Minibinder swaps against an oyster C-type lectin domain-containing protein

Target, a C-type lectin domain-containing protein from Ostreidae (possibly a single domain of it): MNGEKNYFGLFFVILAILQTASGHNCYHGWAPYKSHCYYLSTTEVTLKEALEACYNMRADLLEVKDRMEERWLELQFKIRGYVHGVWLGYSDLLQENQFLTISNAEPLNYKHWNSGEPSNTNGREHCVGYSMGTKNWNDCYCTGKLNYVCKK

Starting binder, 93 residues: SKEEKLEKVDLTMLKQLLQLLKLRKKASKQTKALIDNPDASQETKQALFRNIKKVGKTKELLIEMKDIRQEGDPDFDKIDALMKEFDEVMAAN

A model of the two together, with the target as the first chain:
Amino acid sequence: MNGEKNYFGLFFVILAILQTASGHNCYHGWAPYKSHCYYLSTTEVTLKEALEACYNMRADLLEVKDRMEERWLELQFKIRGYVHGVWLGYSDLLQENQFLTISNAEPLNYKHWNSGEPSNTNGREHCVGYSMGTKNWNDCYCTGKLNYVCKK
Amino acid sequence: SKEEKLEKVDLTMLKQLLQLLKLRKKASKQTKALIDNPDASQETKQALFRNIKKVGKTKELLIEMKDIRQEGDPDFDKIDALMKEFDEVMAAN
């Protein structure tokens, strides 16, 4: 093969790593929904472990865009037999009492907090989980163990 | 030639993508450290905040460059401007 194949290979590598919505194809083992691909875990882990796993797959920990996405995810959680909950990619660790997306430190647009959550948090629950029991969001200890979803 | 311009664009984009991946790895490590020590200094939190913002912005710029690069007749002047902006964002304190 010639020199064109070498630099054509570089652009193909760039496309593969950036992996945008164009084409709408997901790697084997990832579930497609609209313009995104989702890895739904089979294990429960700490938030730190979830972030590491998603980072290694060049994805972000789940951030829920809207109610339609959340309803689809709830079905996925139920099918897979999730029991306790699912980490969400939000935290107030960067700015006390202000939950931001972990991926890009932005305010949340869509929110589905349980009644009274999050109020003025006063210290220890800096992380966010979707609860299978209440079907909405709670702040929680980052050292708890929940399922996780990577999104890209 | 157009082929020469595309080759230069692809090489520069790869270099910039490697810089982004390196910064993203650093931000990931800092985030995990903050989870382990929520009482980290304000300086530590602000440094992480800046790095997370840099990752987001440089990723957006690379995606925009990629979209233009894929056009049948790419706007090379716009790609060059985005590449300059990428470097400026990466260099900011």

The site spanned three parts of the target: a hydrophobic helix from L10 to L18, a helix and loop from L47 to D60, and loops around L93, L94 and I102 to E106. The binder faced them with its first two helices. All structures and binding outcomes here were computed, and none was measured in an experiment. Each mutant was compared with the parent sequence, meaning the best design up to that point.

I52L changed a residue in the binder's second helix that lay against target N104 and A105. The mutant was predicted to bind far better and became the parent sequence. Leucine kept both partners, and binder K45 gained contact with target L94. Leucine lacks isoleucine's branch at the beta carbon, so it probably suited the helix and fitted the loops more easily.

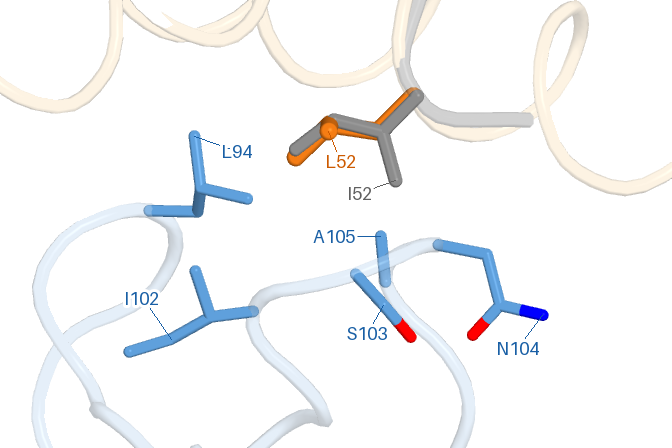
I52L beside target L94, N104 and A105, with the old side chain gray, the new one orange and target residues blue. Here and below, any dashes link polar atoms that lie close in one sampled model; the text counts only contacts that most of the models share.

K32N replaced a first-helix lysine that rested against target K48. The modelled interface improved, and the swap was kept. Asparagine still touched K48, so the likely benefit was the removal of a positive charge from beside another.

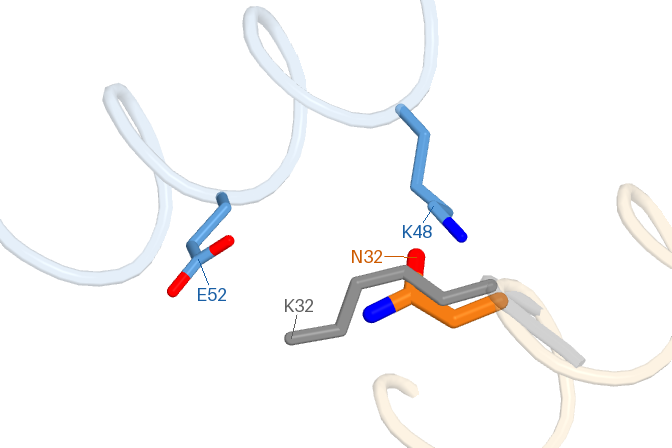
K32N with target K48 and E52.

E3N/L14M altered the first helix, where binder E3 had no lasting target contact and L14 touched target L10 and I14. The pair was predicted to be neutral and was dropped. Methionine also reached target V13, apparently adding little, although neither swap was tried alone.

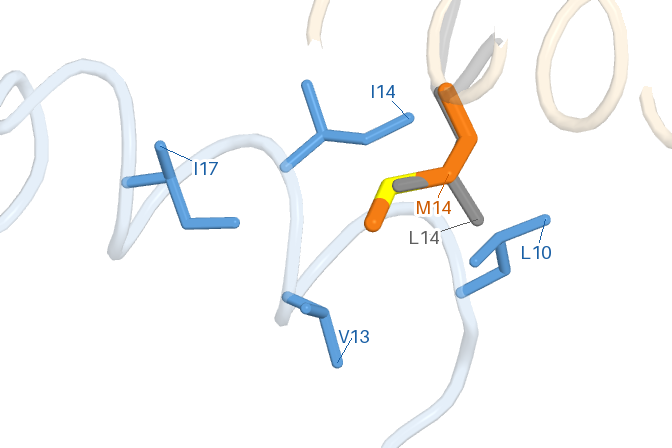
L14M with target L10, V13, I14 and I17.

P38Y replaced a proline in the loop after the first helix, next to target L93 and H126. This was predicted to be strongly deleterious and was discarded. Tyrosine kept both neighbours, but binder L34, L62 and I63 lost target L94, L18 and T20, respectively. A compact, rigid proline may have helped position both helices.

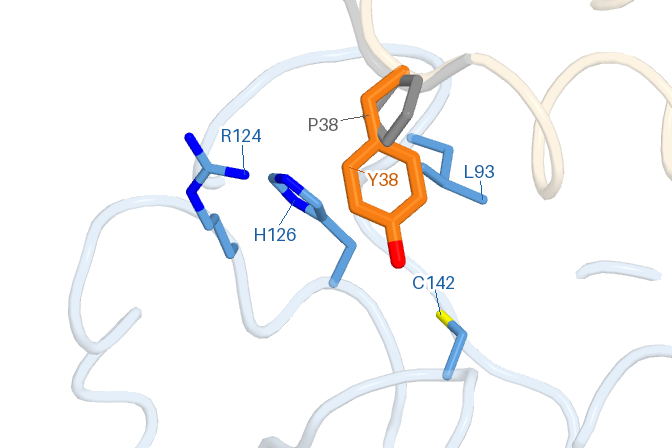
P38Y with target L93, R124, H126 and C142.

S28R lengthened a first-helix residue that touched target Y55. Predicted binding was about the same, so the parent sequence stood. Arginine kept Y55 and formed a salt bridge with target E52. Losses elsewhere may have offset this, as binder K25, L34 and K59 parted from target Y55, L94 and D60, respectively.

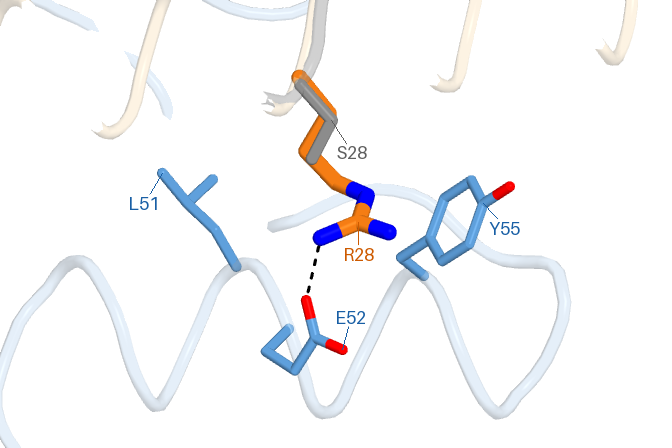
S28R with target L51, E52 and Y55.

E7Y swapped a first-helix glutamate lying against the target's Y7. It was expected neither to help nor to hurt and was set aside. The new ring also reached target L10, a gain perhaps cancelled by loss of the salt bridge from binder K59 to target D60.

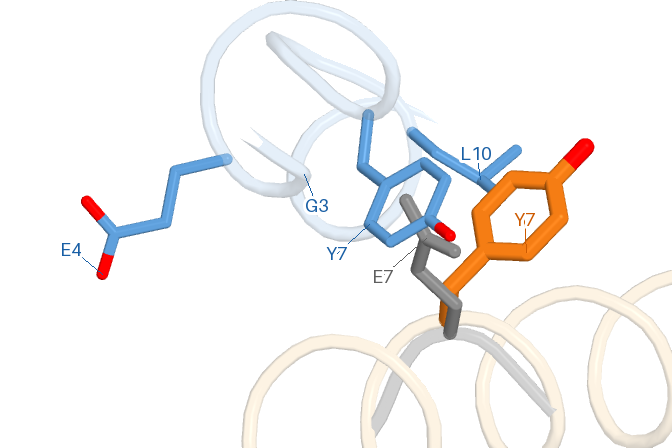
Binder swap E7Y with target G3, E4, Y7 and L10.

L6E put a charge at a first-helix position with no persistent target contact. The modelled interface deteriorated, and leucine stayed. Glutamate made no steady contact either, but binder D10 left target L10 and F11, binder M13 left target I14, and both met target F8. Binder L11 picked up target Y7. The swap seemed to act indirectly, by shifting how the two helices met.

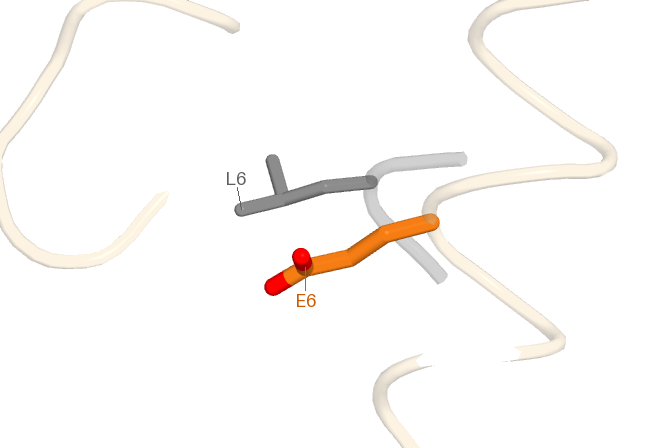
L6E with the old binder laid onto the new pose and no target residue near enough to draw.

L52V shortened the binder leucine beside target N104 and A105. The mutant was predicted to bind far worse and was rejected. Valine touched both residues and target L94, but binder L34 and K45 lost L94, and binder K59 lost target D60. Being beta-branched like isoleucine, and shorter, valine may have seated the helix poorly.

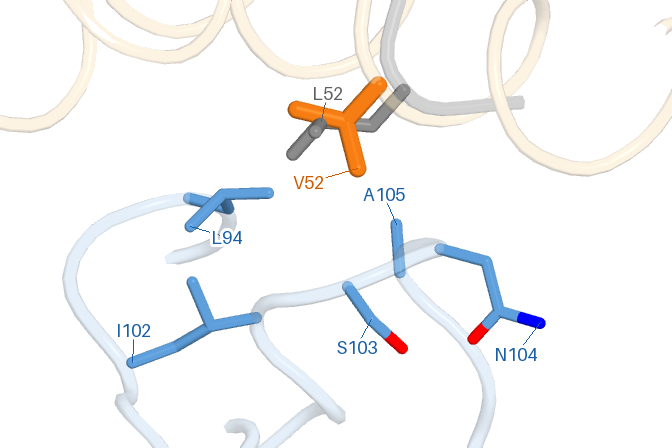
L52V with target L94, N104 and A105.

E7A/L17A trimmed two first-helix residues: E7, against target Y7, and L17, against target I14, I17 and L18. The predicted effect was neutral, and neither swap was retained. Binder A7 only grazed target Y7, and A17 kept just I17. Binder L14 gained target V13, which may have partly compensated.

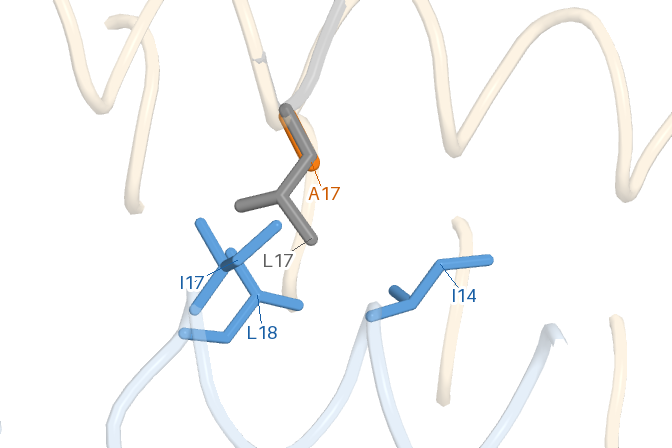
L17A with target I14, I17 and L18.

S28L replaced the binder serine next to target Y55. It was predicted to be beneficial and joined the parent sequence. Leucine lay across target L51, E52 and Y55. Binder L21 gained a backbone hydrogen bond to Y55 and binder K25 a salt bridge with E52, while binder L14 and L34 lost target L10 and L94. A nonpolar side chain probably filled this patch better than small serine or charged arginine.

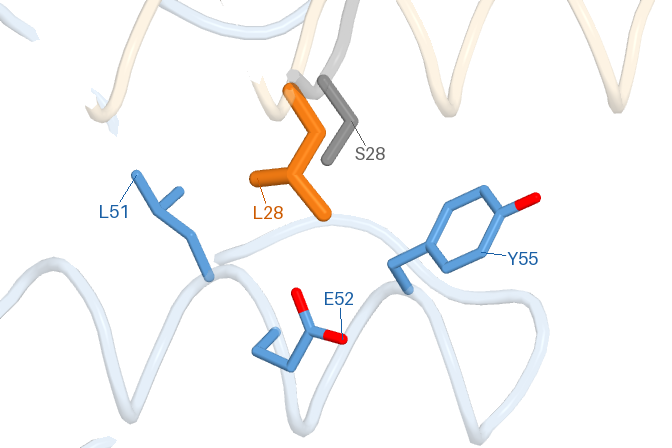
S28L with target L51, E52 and Y55.

K5Y/M13S changed first-helix K5, which had no regular target partner, and M13, which touched target I14. Predicted binding hardly moved, and the pair was not kept. Tyrosine found no partner, while serine touched target F11 instead of I14. Binder L14 regained target L10 and binder Q70 lost F11, suggesting a roughly even trade.

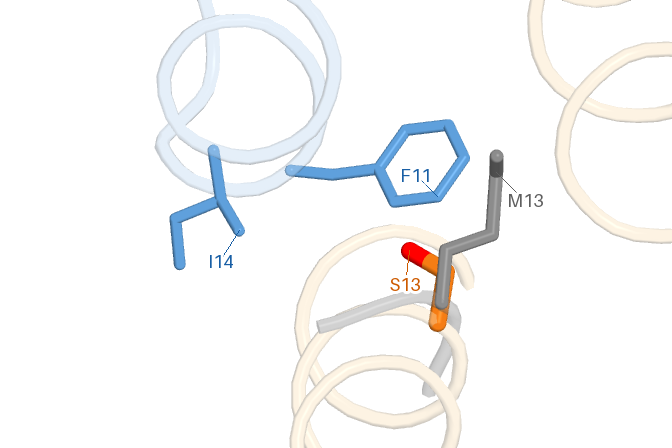
M13S with target F11 and I14.

D87N removed a charge from the third helix, at a position lacking steady target contact. It was expected to make little difference and was left out. Asparagine likewise stayed clear of the target, the likely explanation, although binder P38 lost target L93.

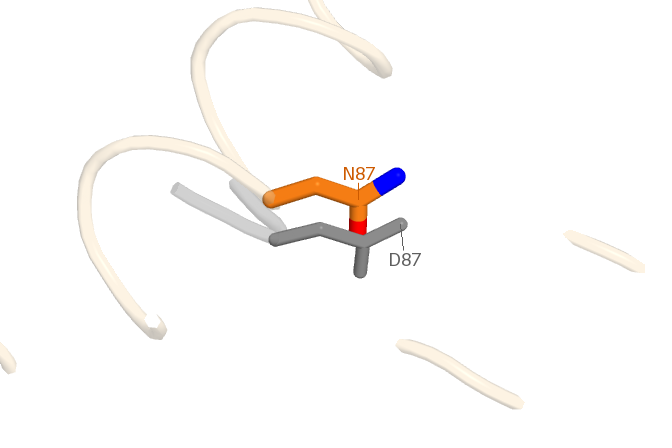
D87N, with no target residue close enough to show.

K66M replaced a second-helix lysine lying on target F11, L15, L18 and T20. The modelled interface was about as good as before, leaving the parent sequence unchanged. Methionine touched target I14, L15 and L18, and binder K25 lost its salt bridge with target E52. Lysine's long carbon chain may already have supplied similar packing.

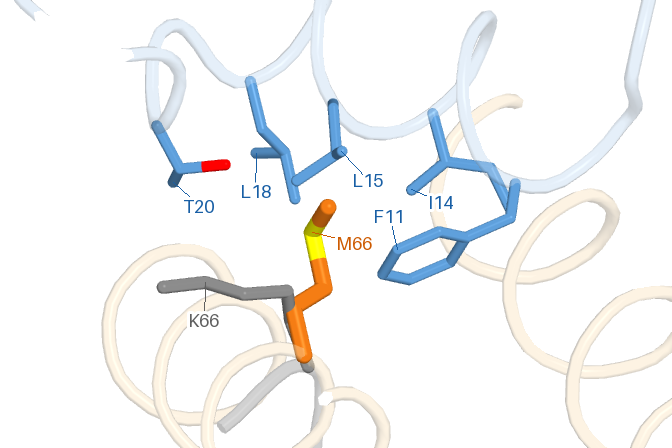
K66M with target F11, I14, L15, L18 and T20.

L52I restored the starting residue where binder leucine met target N104 and A105. The reversal was expected to hurt, so leucine remained. Isoleucine held both contacts, and binder K53 even gained a hydrogen bond to the backbone of target N104. This again suggested that side-chain shape mattered more here than added contacts.

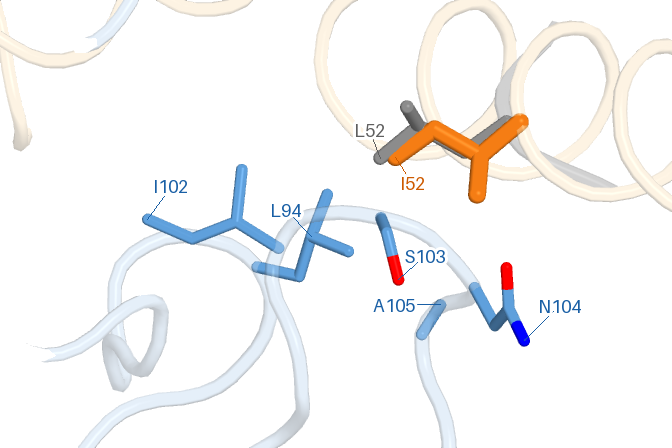
L52I with target L94, N104 and A105.

I63T/K66M changed two second-helix residues: I63, by then without a stable target contact, and K66, on target F11, L15, L18 and T20. The mutant was predicted to bind better, and both swaps were carried forward. Threonine made no lasting contact, while methionine touched target F11, I14 and L18. Binder M13 gained F11, and binder L21 exchanged target I17 for R58. Since K66M alone had been neutral, I63T appeared to matter, either by itself or together with it. The contacts did not show why.

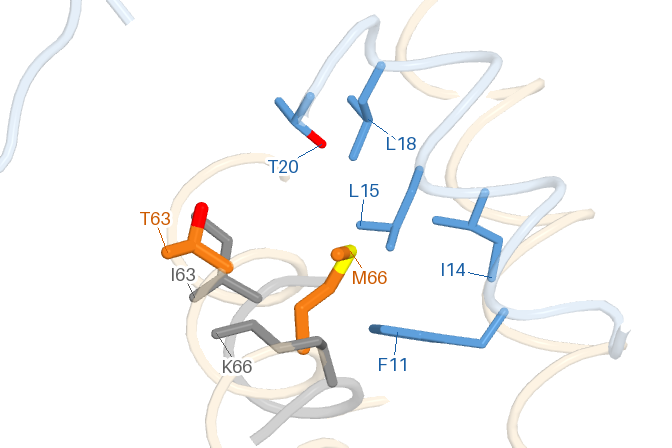
I63T/K66M with target F11, I14, L15, L18 and T20.

R24E reversed the charge of a first-helix arginine that touched target Y55, hydrogen-bonded to the backbone of target A59 and formed a salt bridge with target D60. The swap was predicted to be neutral and was not adopted. Glutamate kept Y55 but lost both polar bonds and placed its negative charge near D60. The contacts did not explain this tolerance.

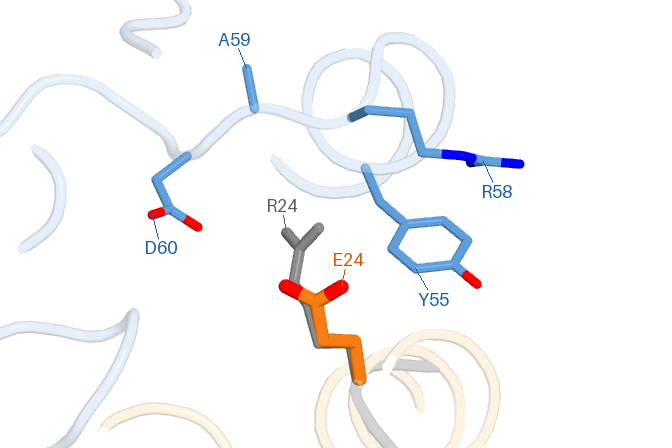
R24E with target Y55, R58, A59 and D60.

The best design, S28L/K32N/I52L/I63T/K66M, had a confidently modelled interface and was predicted to bind far better than the starting binder. Its sequence was: SKEEKLEKVDLTMLKQLLQLLKLRKKALKQTNALIDNPDASQETKQALFRNLKKVGKTKELLTEMMDIRQEGDPDFDKIDALMKEFDEVMAAN

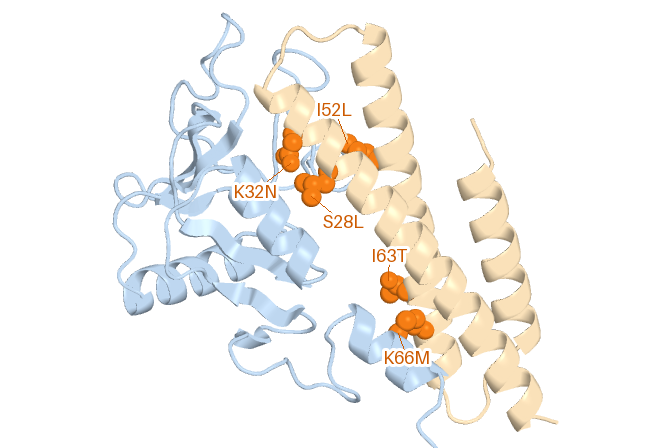
The whole final complex, with the target pale blue, the binder pale orange and side chains that differ from the start as orange spheres.

Against this target, the predictions favored leucine at binder position 52, beside target N104 and A105, and leucine at 28, across target L51, E52 and Y55. They preferred uncharged asparagine to lysine at 32, near target K48, and proline to tyrosine at 38. Threonine at 63 with methionine at 66 was favored as a pair. Binder L11, M13, L14, L17 and M66 covered the target's hydrophobic helix, though several swaps there were tolerated. Binder R24, K25, D36, K53 and K59 supplied salt bridges, but the one from R24 appeared dispensable and the others were not tested directly. The predictions argued against beta-branched residues at 52, a bulky ring at 38 and glutamate at 6, even though that last position made no steady contact with the target.